Learning nanobody design one step at a time

The target is a glyoxalase/fosfomycin resistance/dioxygenase domain-containing protein from Naegleria.

Target sequence: MRVSVAPYLFFDGNCEQVLKFYQTALGGDLRLQRYSNLPSTGDHHQVLPNDWNDKILHGSLFLPTNNNELLLMACDHREKGKVHGGYSLSVSVDDPEQGQHIFKALSEGGKVLMKYDKTFWARGYGMLEDQFGITWQVNCH

Starting nanobody, numbered sequentially along the chain: QVQLVESGGGLVQAGGSLRLSCAASGFIYVIVWVAWYRQAPGKEREWVAAIVLLHDITKYADSVKGRFTISRDNAKNTVYLQMNSLKPEDTAVYYCYVWSLRDYWGQGTQVTVSA

Backbone model:
């Protein structure tokens, strides 16, 4: 029996910016589909009222491992993308220096909630809120 | 194993109705959007309708607006195309299309509208 879990995040128009930021911080392959990728007749291509053509209908970030593991998904959604809170995303790494690099990258433009440092249970651990309001924990055992 | 199974096609008189079903199974990743395409003999495949599942956005080709409705039943992993006020011009093989990180196509179901 196999079960997997990955977050699906909703944003209010900046999903591409967010996903590219995470790709830079975590690495991996980013796959995007935009609202403009949806089919149309072609005969009535007018300027869309809300200009959501370039917004993200779906995005996925994959870690380039043996199995191309899915790290997270996200999209732009006018209603669901307005608020984040009550959770954090956890990153686990095997190398404390890699953990420090990821922590620094994710915290850029955001705020440190717990400084990344050695603890009695981890060779590196920290908590942060990134510039988009998403809370992270970075952990190296 | 990904499977898309269309059903509900058949022969109907002009002005009648049919409901096509597309049952999806075996997908590992989220299904982002589903569409119906059709192909009449000797013609190129053309788009008919689409639904974006997370956003409940529906779109229709101009030739079917007001007559066709795309909808879904998440409990059954099935998307429907309700076709009303059918015309002989609607005669075609109708294909279910799914986008889930890549495209997937069904085998098609025949719809024949007689005058």
């Amino acid at each position: 029996m196999r079960v997997s879990v990955a977050p699906y995040l909703f944003f209010d128009g900046n999903c591409e910016q967010v996903l590219k930021f995470y790709q830079t911080a975590l690495g991996g392959d980013l796959r995007l589909q935009r609202y403009s990728n949806l089919p149309s007749t072609g005969d009535h291509h007018q300027v869309l009222p809300n200009d959501w053509n370039d917004k993200i209908l779906h995005g996925s970030l994959f870690l380039p491992t043996n199995n191309n593991e899915l790290l997270l998904m996200a999209c732009d959604h006018r209603e669901k993308g307005k608020v984040h809170g009550g959770y954090s995303l956890s990153v686990s790494v095997d190398d404390p220096e890699q953990g420090q690099h990821i922590f620094k990258a994710l915290s850029e433009g955001g705020k440190v909630l717990m400084k990344y440092d050695k603890t009695f249970w981890a060779r590196g651990y920290g908590m942060l809120e990134d510039q988009f309001g998403i809370t992270w924990q970075v952990n190296c055992h | 194993q990904v499977q898309l199974v269309e059903s509900g096609g058949g022969l109907v008189q002009a002005g009648g109705s049919l409901r096509l079903s597309c049952a999806a199974s075996g997908f590992i990743y989220v299904i982002v959007w589903v569409a119906w395409y059709r192909q009449a003999p000797g013609k190129e495949r053309e788009w008919v309708a689409a639904i974006v599942l997370l956003h409940d956005i529906t779109k229709y080709a101009d030739s079917v607006k007001g007559r066709f409705t795309i909808s879904r039943d998440n409990a059954k992993n099935t998307v429907y195309l309700q076709m009303n006020s059918l015309k002989p011009e609607d005669t075609a093989v109708y294909y279910c299309y799914v986008w889930s990180l890549r495209d997937y196509w069904g085998q098609g179901t025949q719809v024949t509208v007689s005058a």

All structures and binding effects described here are computed rather than measured, so they may be mistaken.

Step 1 tries I57L/W99F. The binder's Ile57, in CDR2, grazes target Tyr35, while its Trp99, in CDR3, rests against target Gln33. What is the net effect on binding?

Prediction: No net effect, so the starting design remains the baseline, the best design so far. Leu57 now grazes target Leu38, and Phe99 still meets target Gln33. A smaller aromatic ring seems adequate at position 99.

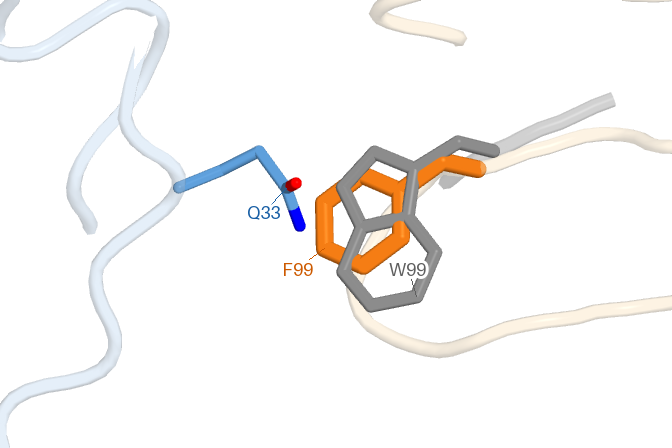
W99F beside target Gln33, with the old side chain in gray, the new one in orange and the target in blue. These views use one predicted model apiece and draw its polar contacts as dashes; a bond that most other predictions lack is treated as absent in the text.

Step 2 makes V32T/W33M in CDR1. Val32 sits against target Leu57 and His58. Trp33 hydrogen-bonds to target Gln33 and lies against target Leu38 and Pro39. Would these mutations make the binder better?

Prediction: Probably not; it looks far worse, and the baseline stays. No reliable bound structure emerges. Adding polarity at 32 or losing the ring and its hydrogen bond at 33 could each be responsible.

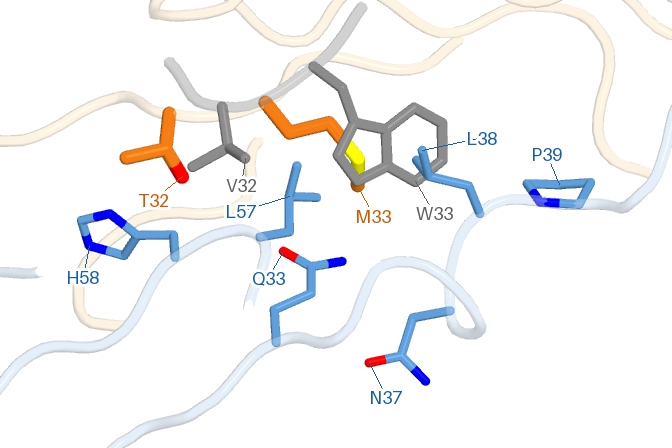
W33M and V32T with target Gln33, Leu38, Pro39, Leu57 and His58.

Step 3 is I57L/L101M. The binder's Ile57 only brushes target Tyr35, and its Leu101, in CDR3, leans on target Phe62. What verdict describes the consequence for binding?

Prediction: None, and neither mutation is kept. Leu57 brushes target Leu38, and Met101 reaches target Arg31 and Ser60 as well as Phe62. However, binder Tyr29 loses target Leu70, binder His55 loses its hydrogen bond to target Tyr35, and binder Asp62 nears the similarly charged target Asp43. The gains and losses may cancel.

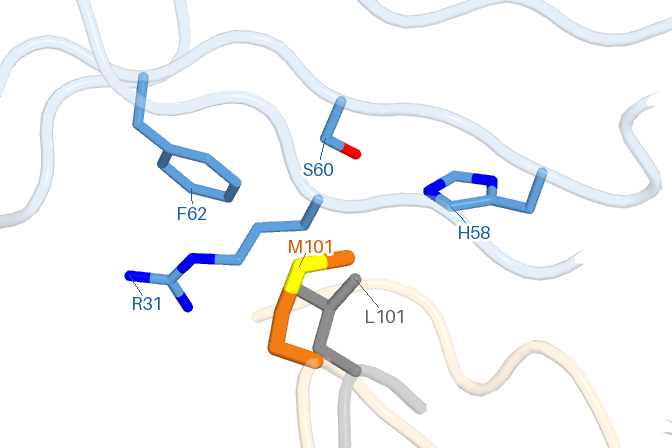
L101M with target Arg31, His58, Ser60 and Phe62.

Step 4 introduces Y29H/K59L. Tyr29, in CDR1, contacts target Phe62 and Leu70. Lys59, in CDR2, lies along target Leu38 and hydrogen-bonds to the backbone of target Pro39. Does binding go up, go down or stay flat?

Prediction: Up, and this variant becomes the baseline. His29 keeps only target Phe62, while Leu59 gives up the hydrogen bond and settles against target Leu38 and Val47. That hydrophobic patch plausibly suits leucine better than charged lysine, although either mutation could supply the gain.

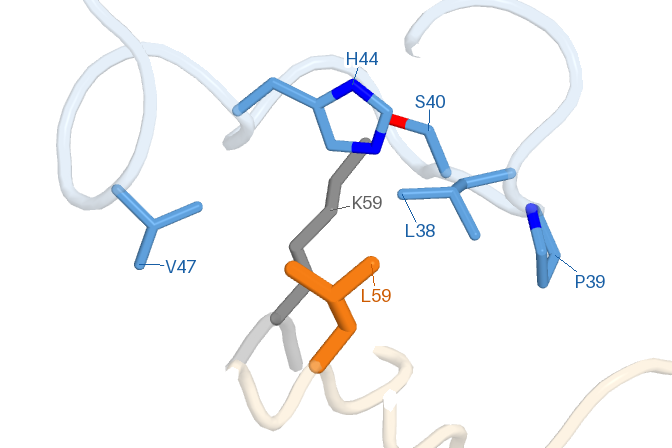
K59L with target Leu38, Pro39, His44 and Val47.

Step 5 tries V30L/V32T in CDR1. Val30 is just within reach of target His58 and Met73, and Val32 rests on target Leu57 and His58. How would a binder carrying both mutations fare against the baseline?

Prediction: Likely worse, so both are dropped. Leu30 makes firmer contact with target Met73, binder Leu59 reaches target Thr41, and binder Trp99 gains a hydrogen bond to target Gln33. Yet Thr32 keeps only target Leu57. V32T has now appeared in two losing pairs, which hints that a hydroxyl is a poor substitute for valine's methyl here.

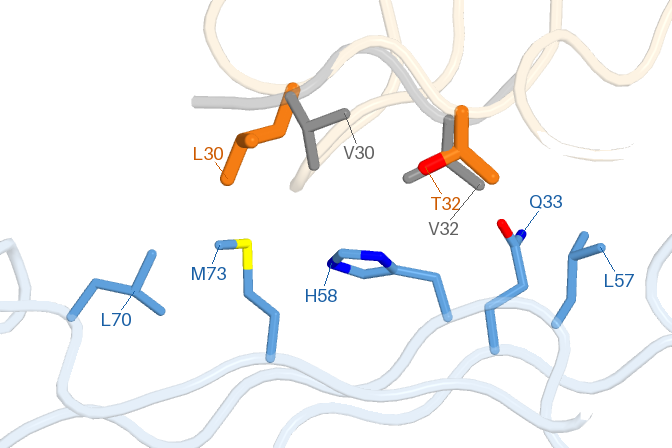
V32T and V30L with target Leu57, His58 and Met73.

Step 6 makes W99L alone. In the baseline, Trp99 touches target Gln33 and His58. What is the net effect on binding?

Prediction: A net loss, so Trp99 stays. Leu99 keeps target Gln33 but loses His58. Elsewhere, binder His55 gains a hydrogen bond to the backbone of target Leu57, and binder Leu101 meets target Asn68. Since phenylalanine is tolerated in step 1, position 99 probably benefits from a flat aromatic face.

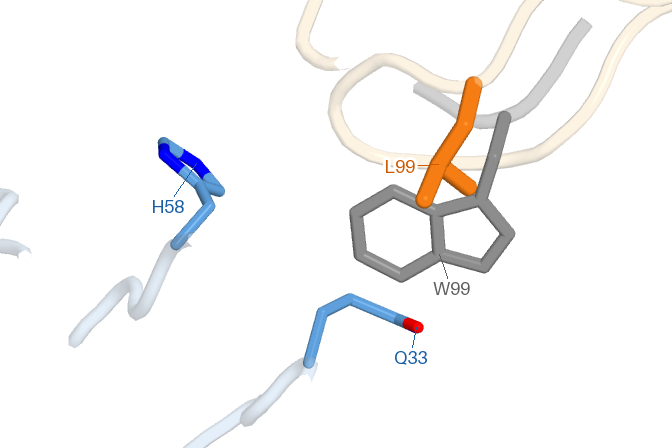
W99L with target Gln33 and His58.

Step 7 is L54I, in CDR2, where Leu54 lies against the rings of target Tyr8 and Phe10. Would it make the binder better?

Prediction: Probably not; it looks unchanged, and the baseline stands. Ile54 keeps target Tyr8 but loses Phe10, while binder His55 touches target Cys75 and hydrogen-bonds to the backbone of target Leu57. The site appears to accept either hydrophobic shape.

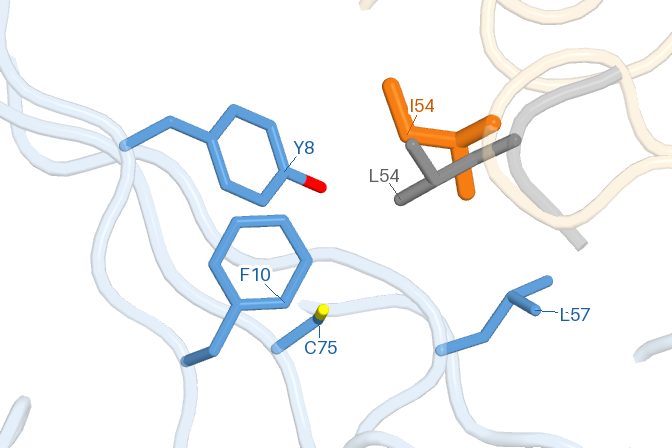
L54I with target Tyr8, Phe10, Leu57 and Cys75.

Step 8 introduces V30M/V32F. Val30 skims target His58 and Met73, and Val32 contacts target Leu57 and His58. What happens to binding?

Prediction: Decline, and a large one, so neither mutation is kept. The binder can no longer be placed on the target with confidence. A phenyl ring may be too bulky for the space Val32 fills, though Met30 could contribute.

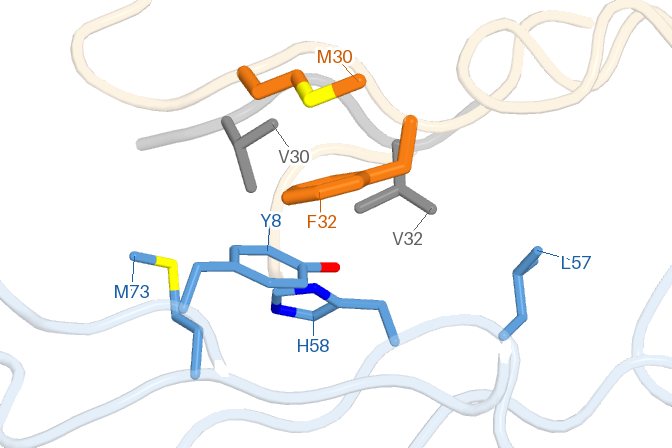
V32F and V30M with target Tyr8, Leu57, His58 and Met73.

Step 9 combines V30I/L54I/L101I. Val30 lightly touches target His58 and Met73, Leu54 meets target Tyr8 and Phe10, and Leu101 rests on target Phe62. Is binding up, down or flat?

Prediction: Up, and all three isoleucines join the baseline. Ile30 grazes target Tyr8, His58 and Met73, Ile54 shifts to target His58, and Ile101 stays on target Phe62. Binder His29 gains target Asn68, and binder His55 makes the same new contacts as in step 7. L54I alone is neutral, so the gain probably involves the other mutations or the combination, perhaps because side chains branched near the backbone steady the loops.

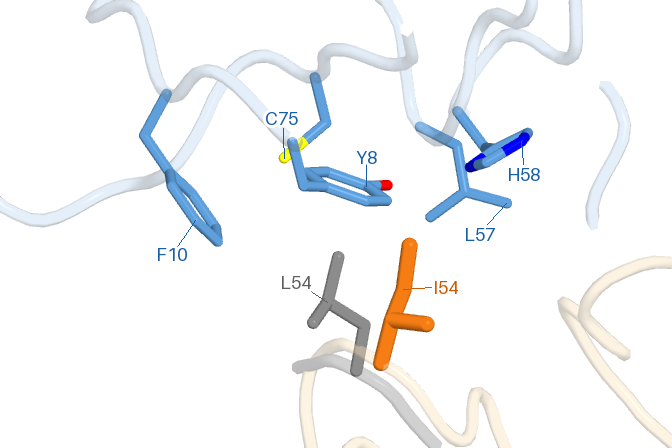
L54I with target Tyr8, Phe10, Leu57, His58 and Cys75.

Step 10 tries I30H/L59E/W99P. Ile30 brushes target Tyr8, His58 and Met73, Leu59 sits on target Leu38 and Val47, and Trp99 meets target Gln33. How would this variant fare relative to the baseline?

Prediction: Likely far worse, and it is discarded. With no dependable complex to inspect, only general chemistry offers reasons. Glutamate brings charge to a hydrophobic patch, proline removes an aromatic ring and constrains CDR3, and histidine adds polarity. Their effects cannot be separated.

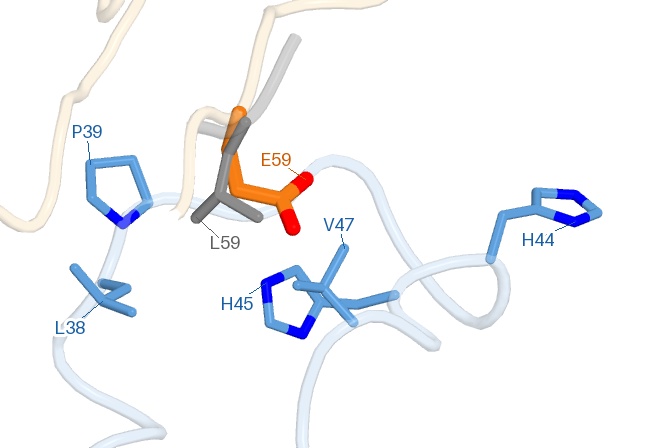
L59E with target Leu38, Pro39, His44, His45 and Val47.

Step 11 makes W33Y. The binder's Trp33 covers target Leu38 and Pro39 and hydrogen-bonds to target Gln33. What is the net effect on binding?

Prediction: A net loss, so Trp33 stays. Tyr33 retains the contacts with target Leu38 and Pro39 but lacks the hydrogen bond. This single mutation suggests that aromatic character is not enough, and that tryptophan places a hydrogen-bond donor where tyrosine cannot.

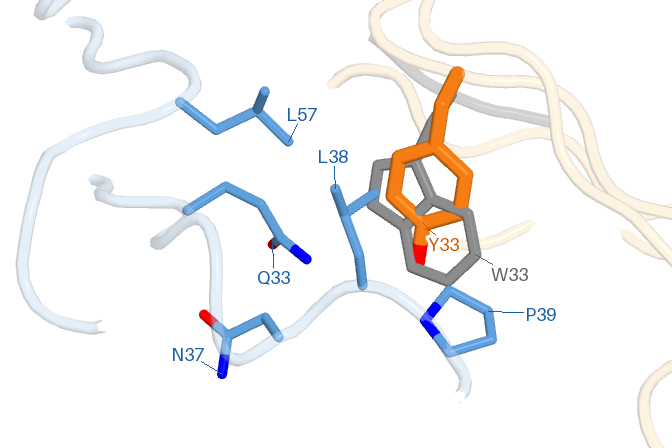
W33Y with target Gln33, Leu38 and Pro39.

Step 12 is R102G, in CDR3. Arg102 has no consistent contact with the target. Would this make the binder better?

Prediction: Probably, yes, and Gly102 enters the baseline. It makes no consistent contact either, while binder His29 loses target Asn68 and binder Ile54 loses target His58. The contacts do not explain the gain, though a change in loop conformation or charge might.

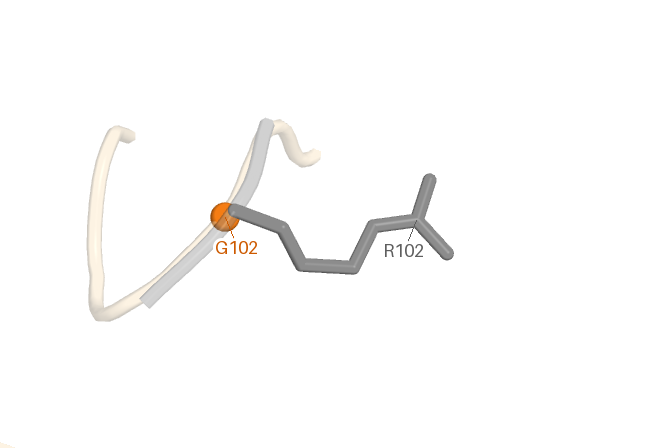
R102G, with no target residue close enough to be drawn.

Step 13 introduces L59T/W99Y. Leu59 now nestles against target Leu38, His44 and Val47, and Trp99 touches target Gln33 and His58. Which word sums up the effect on binding?

Prediction: Decline, and a steep one, so the baseline holds. Thr59 makes no lasting contact, Tyr99 keeps only target Gln33, and binder His29 slides from target Phe62 to Leu70. Threonine seems too short and polar for the patch that leucine covers, but Tyr99 may share the blame.

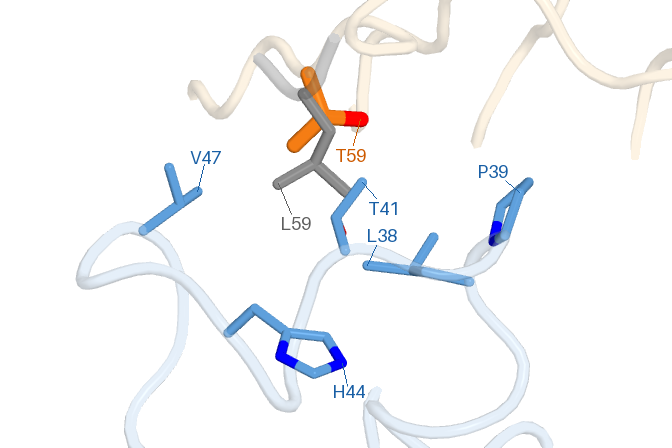
L59T with target Leu38, Thr41, His44 and Val47.

Step 14 tries L53P/H55Q in CDR2. Leu53 has no regular partner on the target. His55 touches target Tyr35, Leu57 and Cys75, hydrogen-bonding to that tyrosine and to the leucine's backbone. Does binding move up, move down or stay flat?

Prediction: Up, and both mutations are carried forward. Pro53 also lacks a regular partner. Gln55 keeps its contacts with target Tyr35 and Leu57 and the backbone hydrogen bond, but loses Cys75 and the bond to Tyr35. Meanwhile, binder Ile30 settles onto target Tyr8, and binder Ile54 onto target Phe10. The pair may reshape CDR2 in a way that improves neighboring contacts.

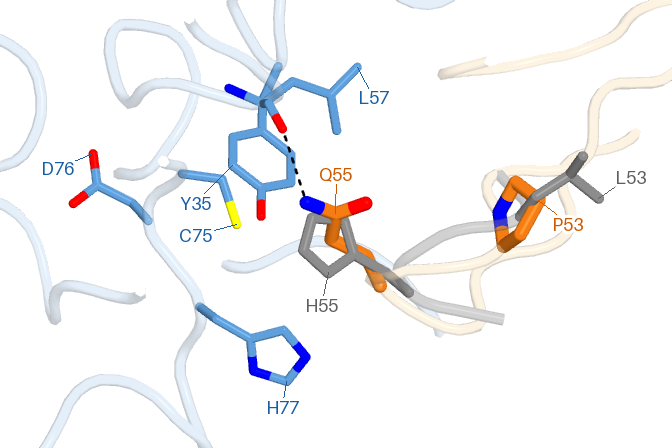
H55Q and L53P with target Tyr35, Leu57, Cys75 and His77.

Step 15 makes I54T. Ile54 lies against target Tyr8 and Phe10, and its backbone hydrogen-bonds to target His77. Were the binder to carry this mutation, how would it compare with the baseline?

Prediction: Likely worse, so Ile54 stays. Thr54 has no stable contact, and binder Ile30 loses target Tyr8. Binder Gln55 leaves target Leu57 and forms hydrogen bonds with target Tyr35 and Arg78, while binder Asp62 approaches target Asp43, a like charge. The target's aromatic patch apparently needs a hydrophobic partner at 54, which may also hold nearby residues in place.

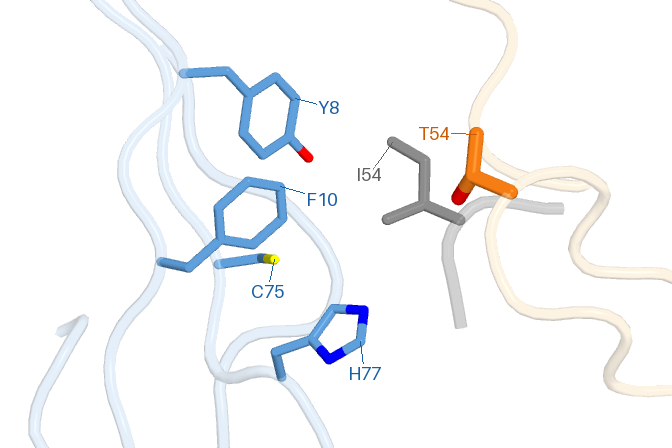
I54T with target Tyr8, Phe10, Cys75 and His77.

Step 16 is I54V/I57L. Ile54 again starts on target Tyr8 and Phe10, with its backbone bonded to target His77, and binder Ile57 skims target Tyr35, Val47 and Leu48. What is the net effect on binding?

Prediction: No net effect, and the baseline is unchanged. Both new residues preserve those contacts, and binder Tyr60 adds a backbone hydrogen bond to target His44. Valine is about the size of threonine, so the loss in step 15 probably reflects polarity more than size.

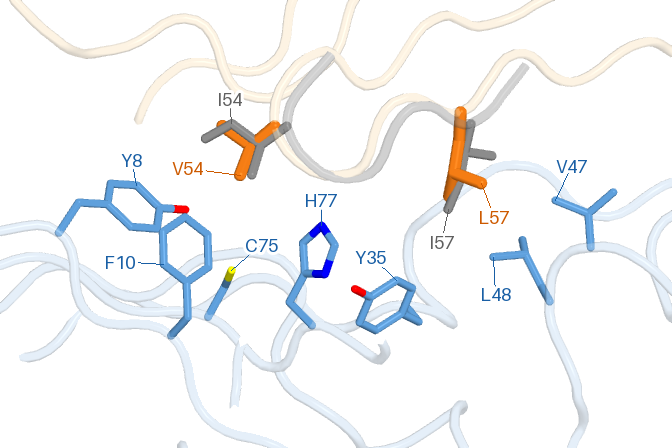
I54V and I57L with target Tyr8, Phe10, Tyr35, Val47, Leu48 and His77.

Step 17 introduces W33S/I101V. Trp33 hydrogen-bonds to target Gln33 and rests on target Leu38 and Pro39, while Ile101 meets target Arg31 and Phe62. Would this pair make the binder better?

Prediction: Probably not; it looks far worse and is dropped. Val101 retains its target partners, whereas Ser33 holds none. Losing the large ring is the likelier cause, in line with step 11, although this step does not isolate it.

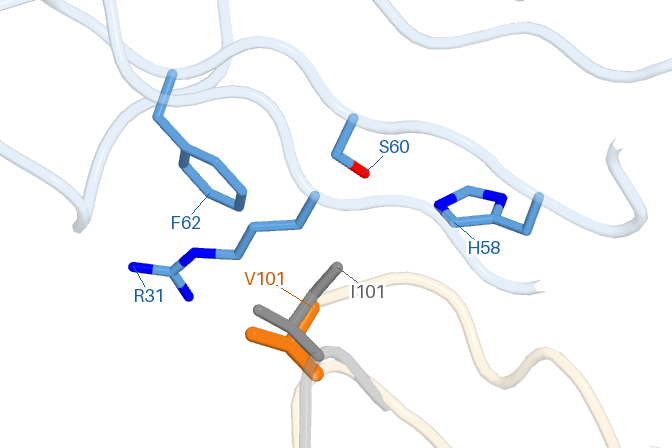
I101V with target Arg31, His58, Ser60 and Phe62.

The best design overall is the baseline from step 14, carrying Y29H/V30I/L53P/L54I/H55Q/K59L/L101I/R102G. It is predicted to bind far better than the starting nanobody, and its interface is modelled with confidence.

Final sequence: QVQLVESGGGLVQAGGSLRLSCAASGFIHIIVWVAWYRQAPGKEREWVAAIVPIQDITLYADSVKGRFTISRDNAKNTVYLQMNSLKPEDTAVYYCYVWSIGDYWGQGTQVTVSA

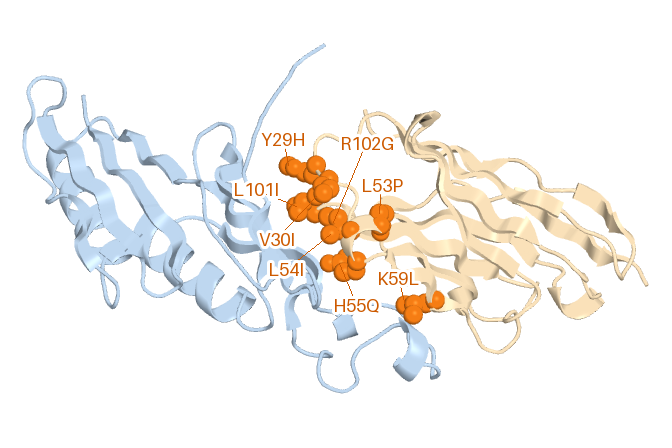
The whole final complex, with the target in pale blue, the binder in pale orange and the side chains that differ from the start as orange spheres.

Against this target, the predictions favor a mostly hydrophobic surface with well-placed hydrogen bonds. They favor tryptophan at binder position 33, where it covers target Leu38 and Pro39 and bonds to target Gln33. Position 54 does best with isoleucine, leucine or valine near target Tyr8 and Phe10, and position 99 with tryptophan or perhaps phenylalanine against target Gln33. Combined mutations also point, less directly, to valine at 32 against target Leu57 and His58, and to leucine at 59 against target Leu38, Thr41 and Val47.

Around these positions, the favored binder sets His29 and Ile101 on target Phe62, Ile30 on target Tyr8, and Gln55 in a hydrogen bond with the backbone of target Leu57. Its Trp47 and Val52 also touch the target but are never varied. Gly102, and possibly Pro53, suggest that loop residues without steady contacts are worth exploring too.

The predictions argue most directly against threonine at binder position 54, tyrosine at 33 and leucine at 99. With less certainty, they also discourage nonaromatic residues at 33, polar or bulky ones at 32, short polar or acidic ones at 59, and proline or tyrosine at 99. Extra contacts elsewhere do not reliably make up for weakening these positions.